# Side-chain changes in a nanobody against the carrier domain of enterobactin synthase component B

The target was the carrier domain of enterobactin synthase component B from Shigella flexneri.

Target sequence: APIPASKAALREVILPLLDESDEPFDDDNLIDYGLDSVRMMALAARWRKVHGDIDFVMLAKNPTIDAWWKLLSREV

Starting nanobody, numbered sequentially: EVQLVESGGGLVQPGRSLTLSCAASGFTFSGLILGWYRQAPGKQRELVAAIVDERTDYADSVKGRFTISRDNAKNSIYLQMNSLRPEDTALYYCAAFSLRTKLQYWGQGTQVTVSS

Every structure and binding outcome described here was predicted by computer, and none was measured.

## Round 1: I33L

The nanobody's I33, in CDR1, rested against target S37 and F56. Swapping it for leucine weakened the modelled interaction, so the starting design remained the baseline. The variant could not be placed reliably on the target. Leucine is as large and about as hydrophobic as isoleucine but branches farther from the backbone, which suggested that shape mattered here.

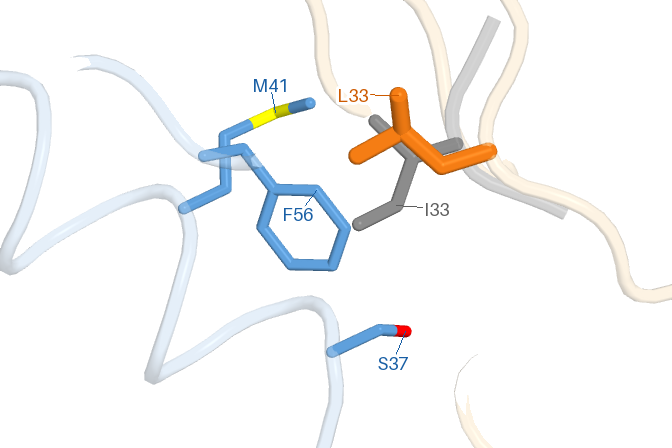
I33L beside target S37, M41 and F56, with the old side chain in gray, the new one in orange and target residues in blue. Throughout, dashed lines are the polar contacts of just the one model drawn; the description keeps to bonds found in a majority of the models.

## Round 2: R55F/Y58W

In CDR2, R55 lay across target V38, M41 and A42, while Y58 made a backbone hydrogen bond to target R48. The modelled interaction was about as strong after both changes, and they were not kept. F55 covered the same residues as arginine, whereas W58 only grazed R48, and nanobody A50 picked up target M41. The patch under position 55 is nonpolar, so arginine had probably been contributing its hydrocarbon stem more than its charge.

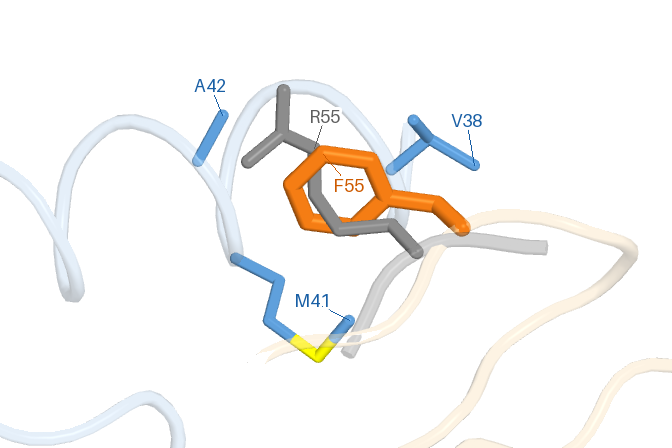
R55F with target V38, M41 and A42.

## Round 3: F97Y/L99D

Both changes fell in CDR3, where F97 contacted target F56 and V57, and L99 sat among target I31, D36, S37, M40 and A60. The modelled interaction became much weaker, and the pair was dropped. No dependable pose emerged. A likely cause was the aspartate, which would bring a negative charge into largely hydrophobic surroundings and close to target D36. The extra hydroxyl at position 97 could also have contributed.

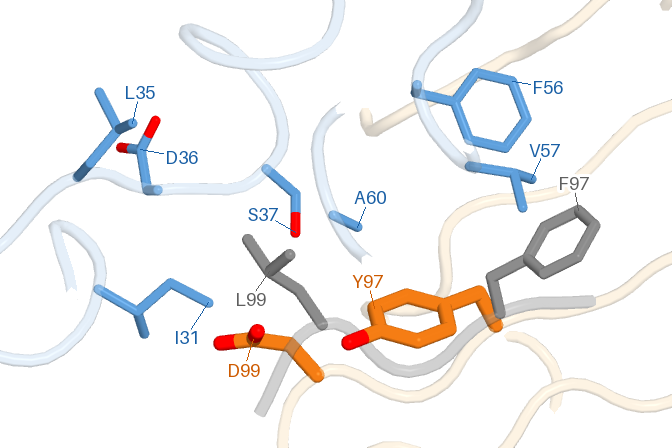
F97Y/L99D laid onto the baseline pose, near target I31, D36, F56, V57 and A60.

## Round 4: V52Y/D57G

V52 in CDR2 touched target S37, V38 and M41. Nearby, D57 lay against target M41 and A45 and formed a salt bridge with R48. Replacing both made the modelled interaction far weaker, and the baseline stood. The variant's placement was uncertain. Tyrosine may have been too bulky for the valine's space, and glycine had no side chain to pair with R48, but the two effects could not be separated.

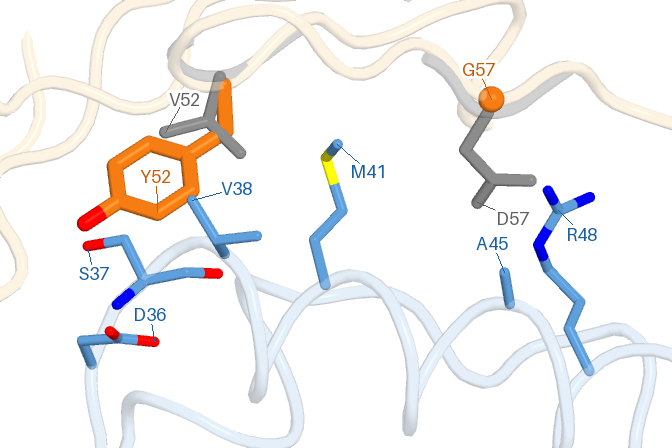
V52Y/D57G superimposed on the baseline pose, with target S37, V38, M41, A45 and R48.

## Round 5: D57Y

This round changed only nanobody D57, the salt-bridge partner of target R48. With tyrosine there, the modelled interaction weakened sharply, and the change was discarded. There was no trustworthy pose to inspect, but this single change showed that position 57 was sensitive in its own right. Either the lost charge or the added bulk could have been responsible.

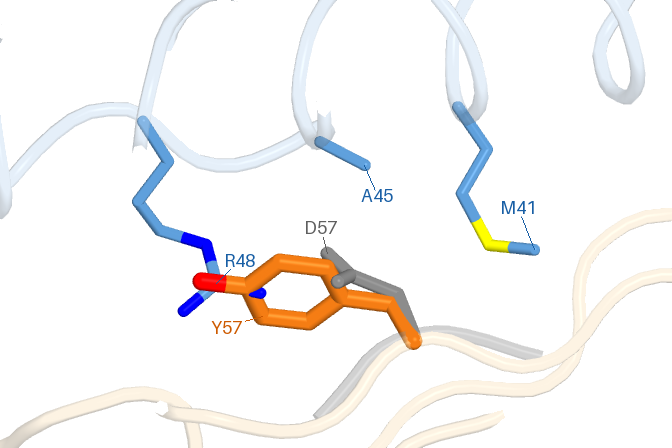
D57Y laid onto the baseline pose beside target M41, A45 and R48.

## Round 6: R55V/L99I

Beta-branched residues replaced R55, which lay over target V38, M41 and A42, and L99, which sat in the patch around target I31 and M40. The strength of the modelled interaction hardly moved, so the baseline stayed. I99 kept all of leucine's partners, while V55 reached only M41. Framework Y37 and L47 lost their packing against target D55. Position 99 appeared to accept a similar aliphatic residue, and broad coverage from position 55 seemed dispensable.

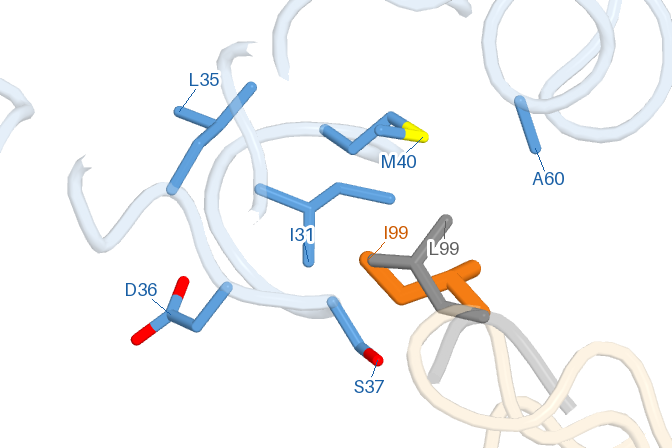
L99I among target I31, L35, D36, S37, M40 and A60.

## Round 7: D57L

Leucine took the place of nanobody D57, next to target M41, A45 and R48. The result was a much weaker modelled interaction, and aspartate was retained. No convincing binding arrangement was found. Leucine branches like aspartate and is much smaller than tyrosine, so bulk alone became a less likely explanation. The simplest reading was that position 57 needed its carboxylate to pair with R48.

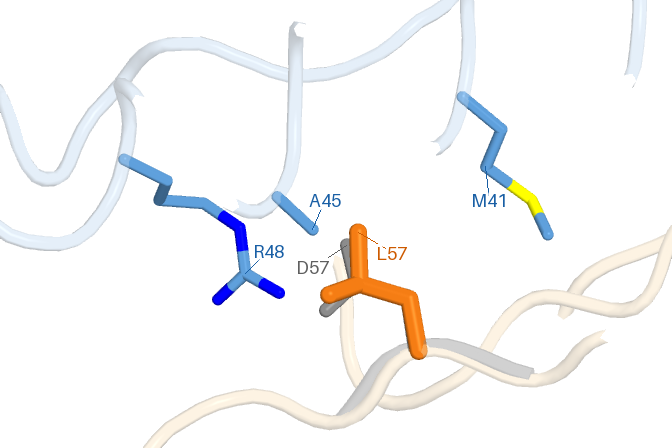
D57L overlaid on the baseline pose, with target M41, A45 and R48.

## Round 8: D57E/L99Y

Here D57, paired with target R48, grew by one methylene, and L99, beside target I31, M40 and A60, became aromatic. The modelled interaction again came out far weaker, and neither change was kept. The pose was unresolved. Glutamate preserved the charge but may have held it at an unsuitable distance, or tyrosine may have crowded the leucine's site. The round could not show whether glutamate alone would be tolerated.

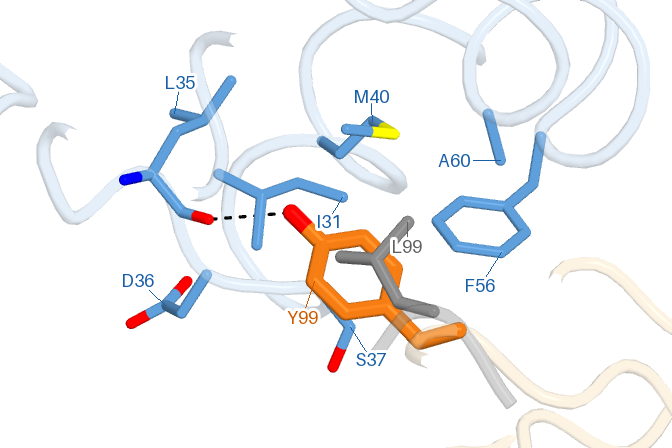
L99Y with target I31, D36, M40, F56 and A60.

## Round 9: Y58E/K102Y

Y58 in CDR2 had its backbone hydrogen bond to target R48, and K102 in CDR3 only brushed target N29, A60, K61 and P63. Together the changes gave a weaker modelled interaction and were left behind. Without a reliable pose, the contacts offered no clear explanation. Adding an acid near R48 might have looked attractive, but it brought no net benefit in this combination.

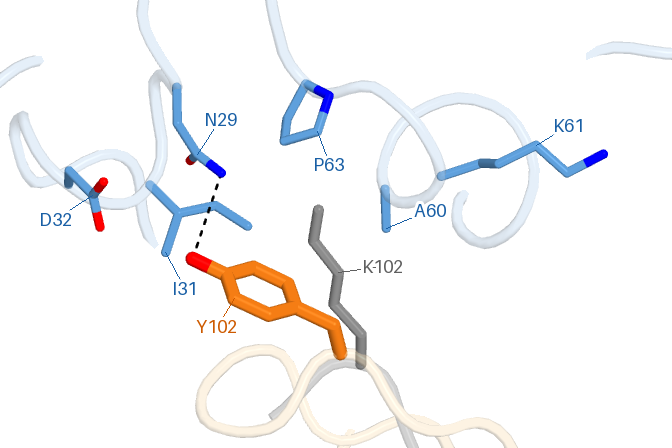
K102Y near target N29, I31, D32, A60, K61 and P63.

## Round 10: L99M/Q104D

This CDR3 pair altered L99, in the patch around target I31 and M40, and Q104, which scarcely reached target V57. The modelled interaction lost strength, leaving the baseline in place. The variant had no well-defined pose. Flexible methionine may have filled the site less well than a branched side chain, and aspartate would be a poor neighbor for the nonpolar V57. Either could account for the loss.

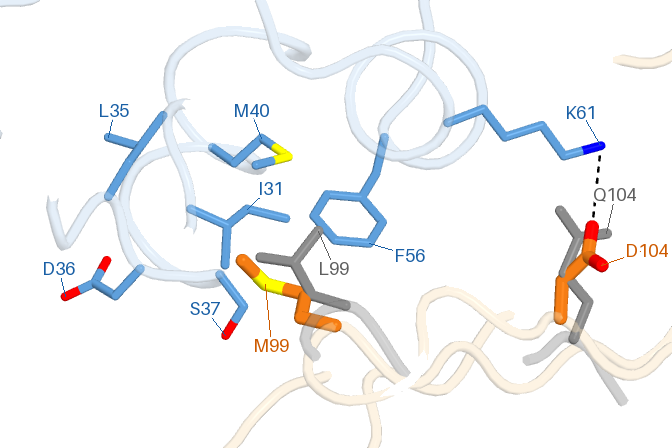
L99M/Q104D with target I31, D36, M40, F56 and K61.

## Round 11: I33Y/R55L

I33 in CDR1 had been touching target S37 and F56, and R55 in CDR2 spanned target V38, M41 and A42. The modelled interaction grew stronger, and this variant became the baseline.

Y33 packed against M41 and F56, and L55 against M41 and A42, while framework L47 lost contact with target D55. An aromatic ring bridging a methionine and a phenylalanine was a plausible source of the gain, especially as earlier variants at position 55 had made little difference. Still, neither change was tested alone.

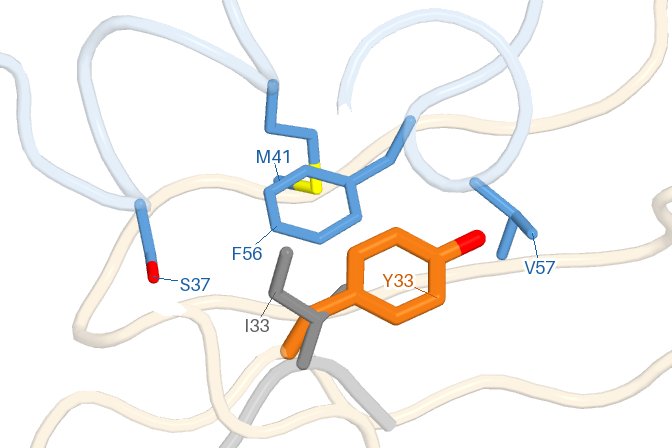
I33Y beside target S37, M41, F56 and V57.

## Round 12: Y33I/L99M

Y33, now against target M41 and F56, went back to isoleucine. Methionine replaced L99, which in this baseline touched target I31, D36, S37, M40, F56 and A60. This weakened the modelled interaction, so Y33 and L99 stayed.

The nanobody shifted on the target. I33 met F56 and A60, while M99 contacted I31 and A60 and made a backbone hydrogen bond to target N29. Nanobody V52 moved from target S37 and V38 to F56, and framework Y37 lost its hydrogen bond to target D55. The result fit a useful role for the ring at 33, a cost for methionine at 99, or both.

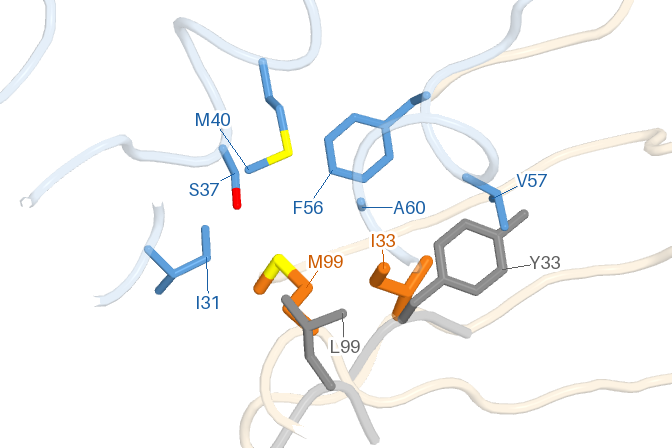
Y33I/L99M with the old binder laid onto the new pose, near target I31, S37, M40, F56, V57 and A60.

## Round 13: D53E

D53 in CDR2 leaned on target V38. Lengthening it to glutamate left the modelled interaction essentially unchanged, and the change was not adopted. E53 touched the same valine. Neither acid formed a salt bridge with the target, which may explain why the exact reach of the carboxylate mattered little.

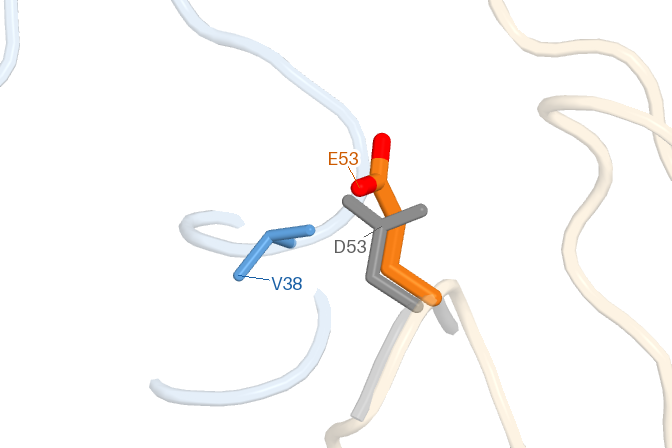
D53E next to target V38.

## Round 14: D53M/L55W

Larger, hydrophobic residues replaced D53, on target V38, and L55, on target M41 and A42. The modelled interaction was neither clearly stronger nor weaker, so the baseline held. Both M53 and W55 contacted V38, with the tryptophan giving up leucine's partners. This part of CDR2 seemed permissive, with little to gain from extra hydrophobic bulk.

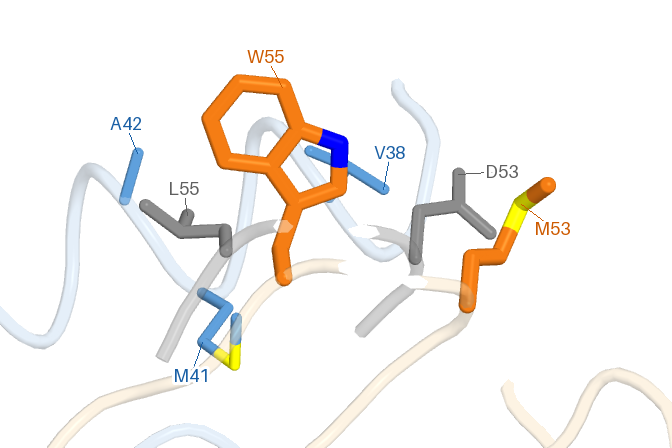
D53M/L55W with target V38, M41 and A42.

## Round 15: Q104I

Q104 in CDR3 made only glancing contact with target V57. Isoleucine strengthened the modelled interaction and joined I33Y/R55L in the baseline.

I104 now packed against V57, as did framework Y37, and nanobody F97 and K102 both reached target I31. In exchange, Y37 lost its hydrogen bond to target D55, and L99 came away from target M40 and F56. Because this was a single change, the gain could be assigned to it. Isoleucine probably gave V57 a better nonpolar partner than glutamine's amide had, although the surrounding adjustments may also have helped.

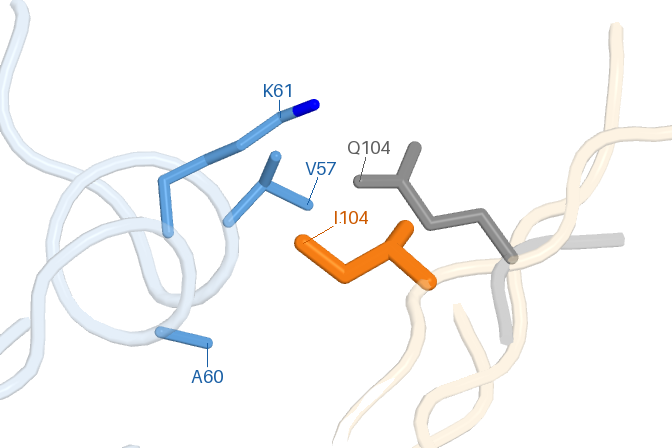
Q104I beside target V57, A60 and K61.

## Round 16: F29I/L34V

Neither F29 nor L34, both in CDR1, had any consistent contact with the target. With smaller hydrophobic residues at both positions, the modelled interaction got stronger, and the pair was carried forward.

I29 and V34 also stayed off the target. Nanobody D53 lost target V38, L55 lost target M41, and framework R45 came close to the similarly charged target K61. These contacts did not explain the gain. Positions 29 and 34 usually face into a nanobody's fold, so a change in how CDR1 was supported was one possibility.

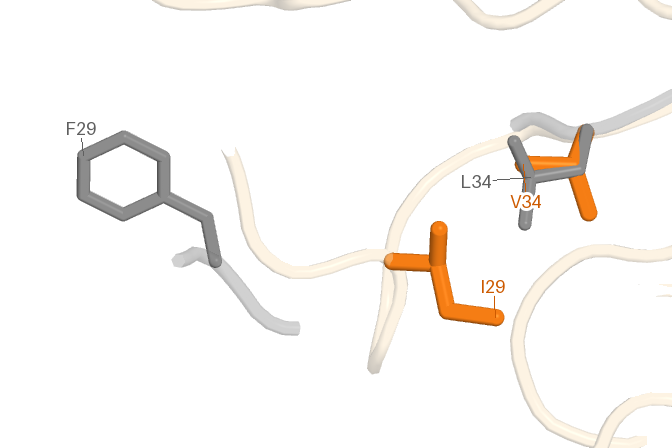
F29I/L34V with the old binder laid onto the new pose and no target residue close enough to draw.

## The resulting design

The best design was F29I/I33Y/L34V/R55L/Q104I. Its modelled interaction was much stronger than that of the starting nanobody, though the interface was predicted with only moderate confidence.

Final sequence: EVQLVESGGGLVQPGRSLTLSCAASGFTISGLYVGWYRQAPGKQRELVAAIVDELTDYADSVKGRFTISRDNAKNSIYLQMNSLRPEDTALYYCAAFSLRTKLIYWGQGTQVTVSS

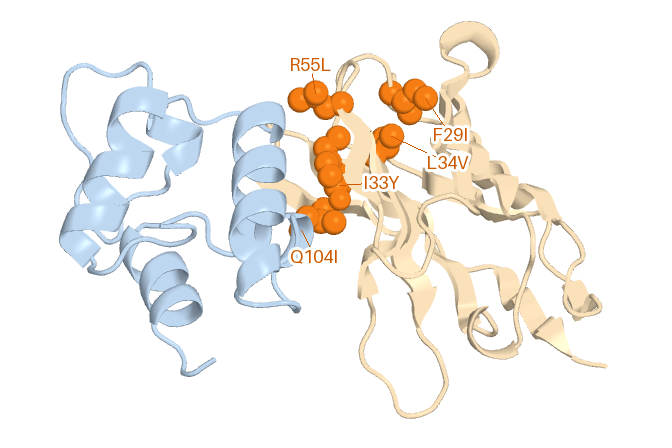
The whole final complex, with the target in pale blue, the nanobody in pale orange and side chains that differ from the start as orange spheres.

## What this target wants from a binder

The predictions favored well-fitted hydrophobic contacts supported by specific charge pairs. In the final model, nanobody Y33 bridged target M41 and F56, and V52 sat against target S37, V38 and M41. In CDR3, F97 covered target I31, M40, F56 and A60, L99 touched target I31 and D36, and I104 met target V57, A60 and K61. Framework Y37 and W106 also packed on V57. Salt bridges joined nanobody D57 to target R48 and nanobody K102 to target D32.

The favored pattern was therefore aspartate at 57, aromatic rings at 33 and 97, compact valine at 52, leucine or isoleucine at 99, and isoleucine at 104. The preferences at 57 and 104 were the clearest, since single changes supported them. Positions 53 and 55 tolerated varied side chains, and smaller residues at 29 and 34 helped as a pair, apparently indirectly.

The predictions argued against removing the charge at 57 or using leucine at 33. With less certainty, because these came in pairs, they also disfavored tyrosine at 52, aspartate at 104, and acidic, aromatic or methionine side chains at 99.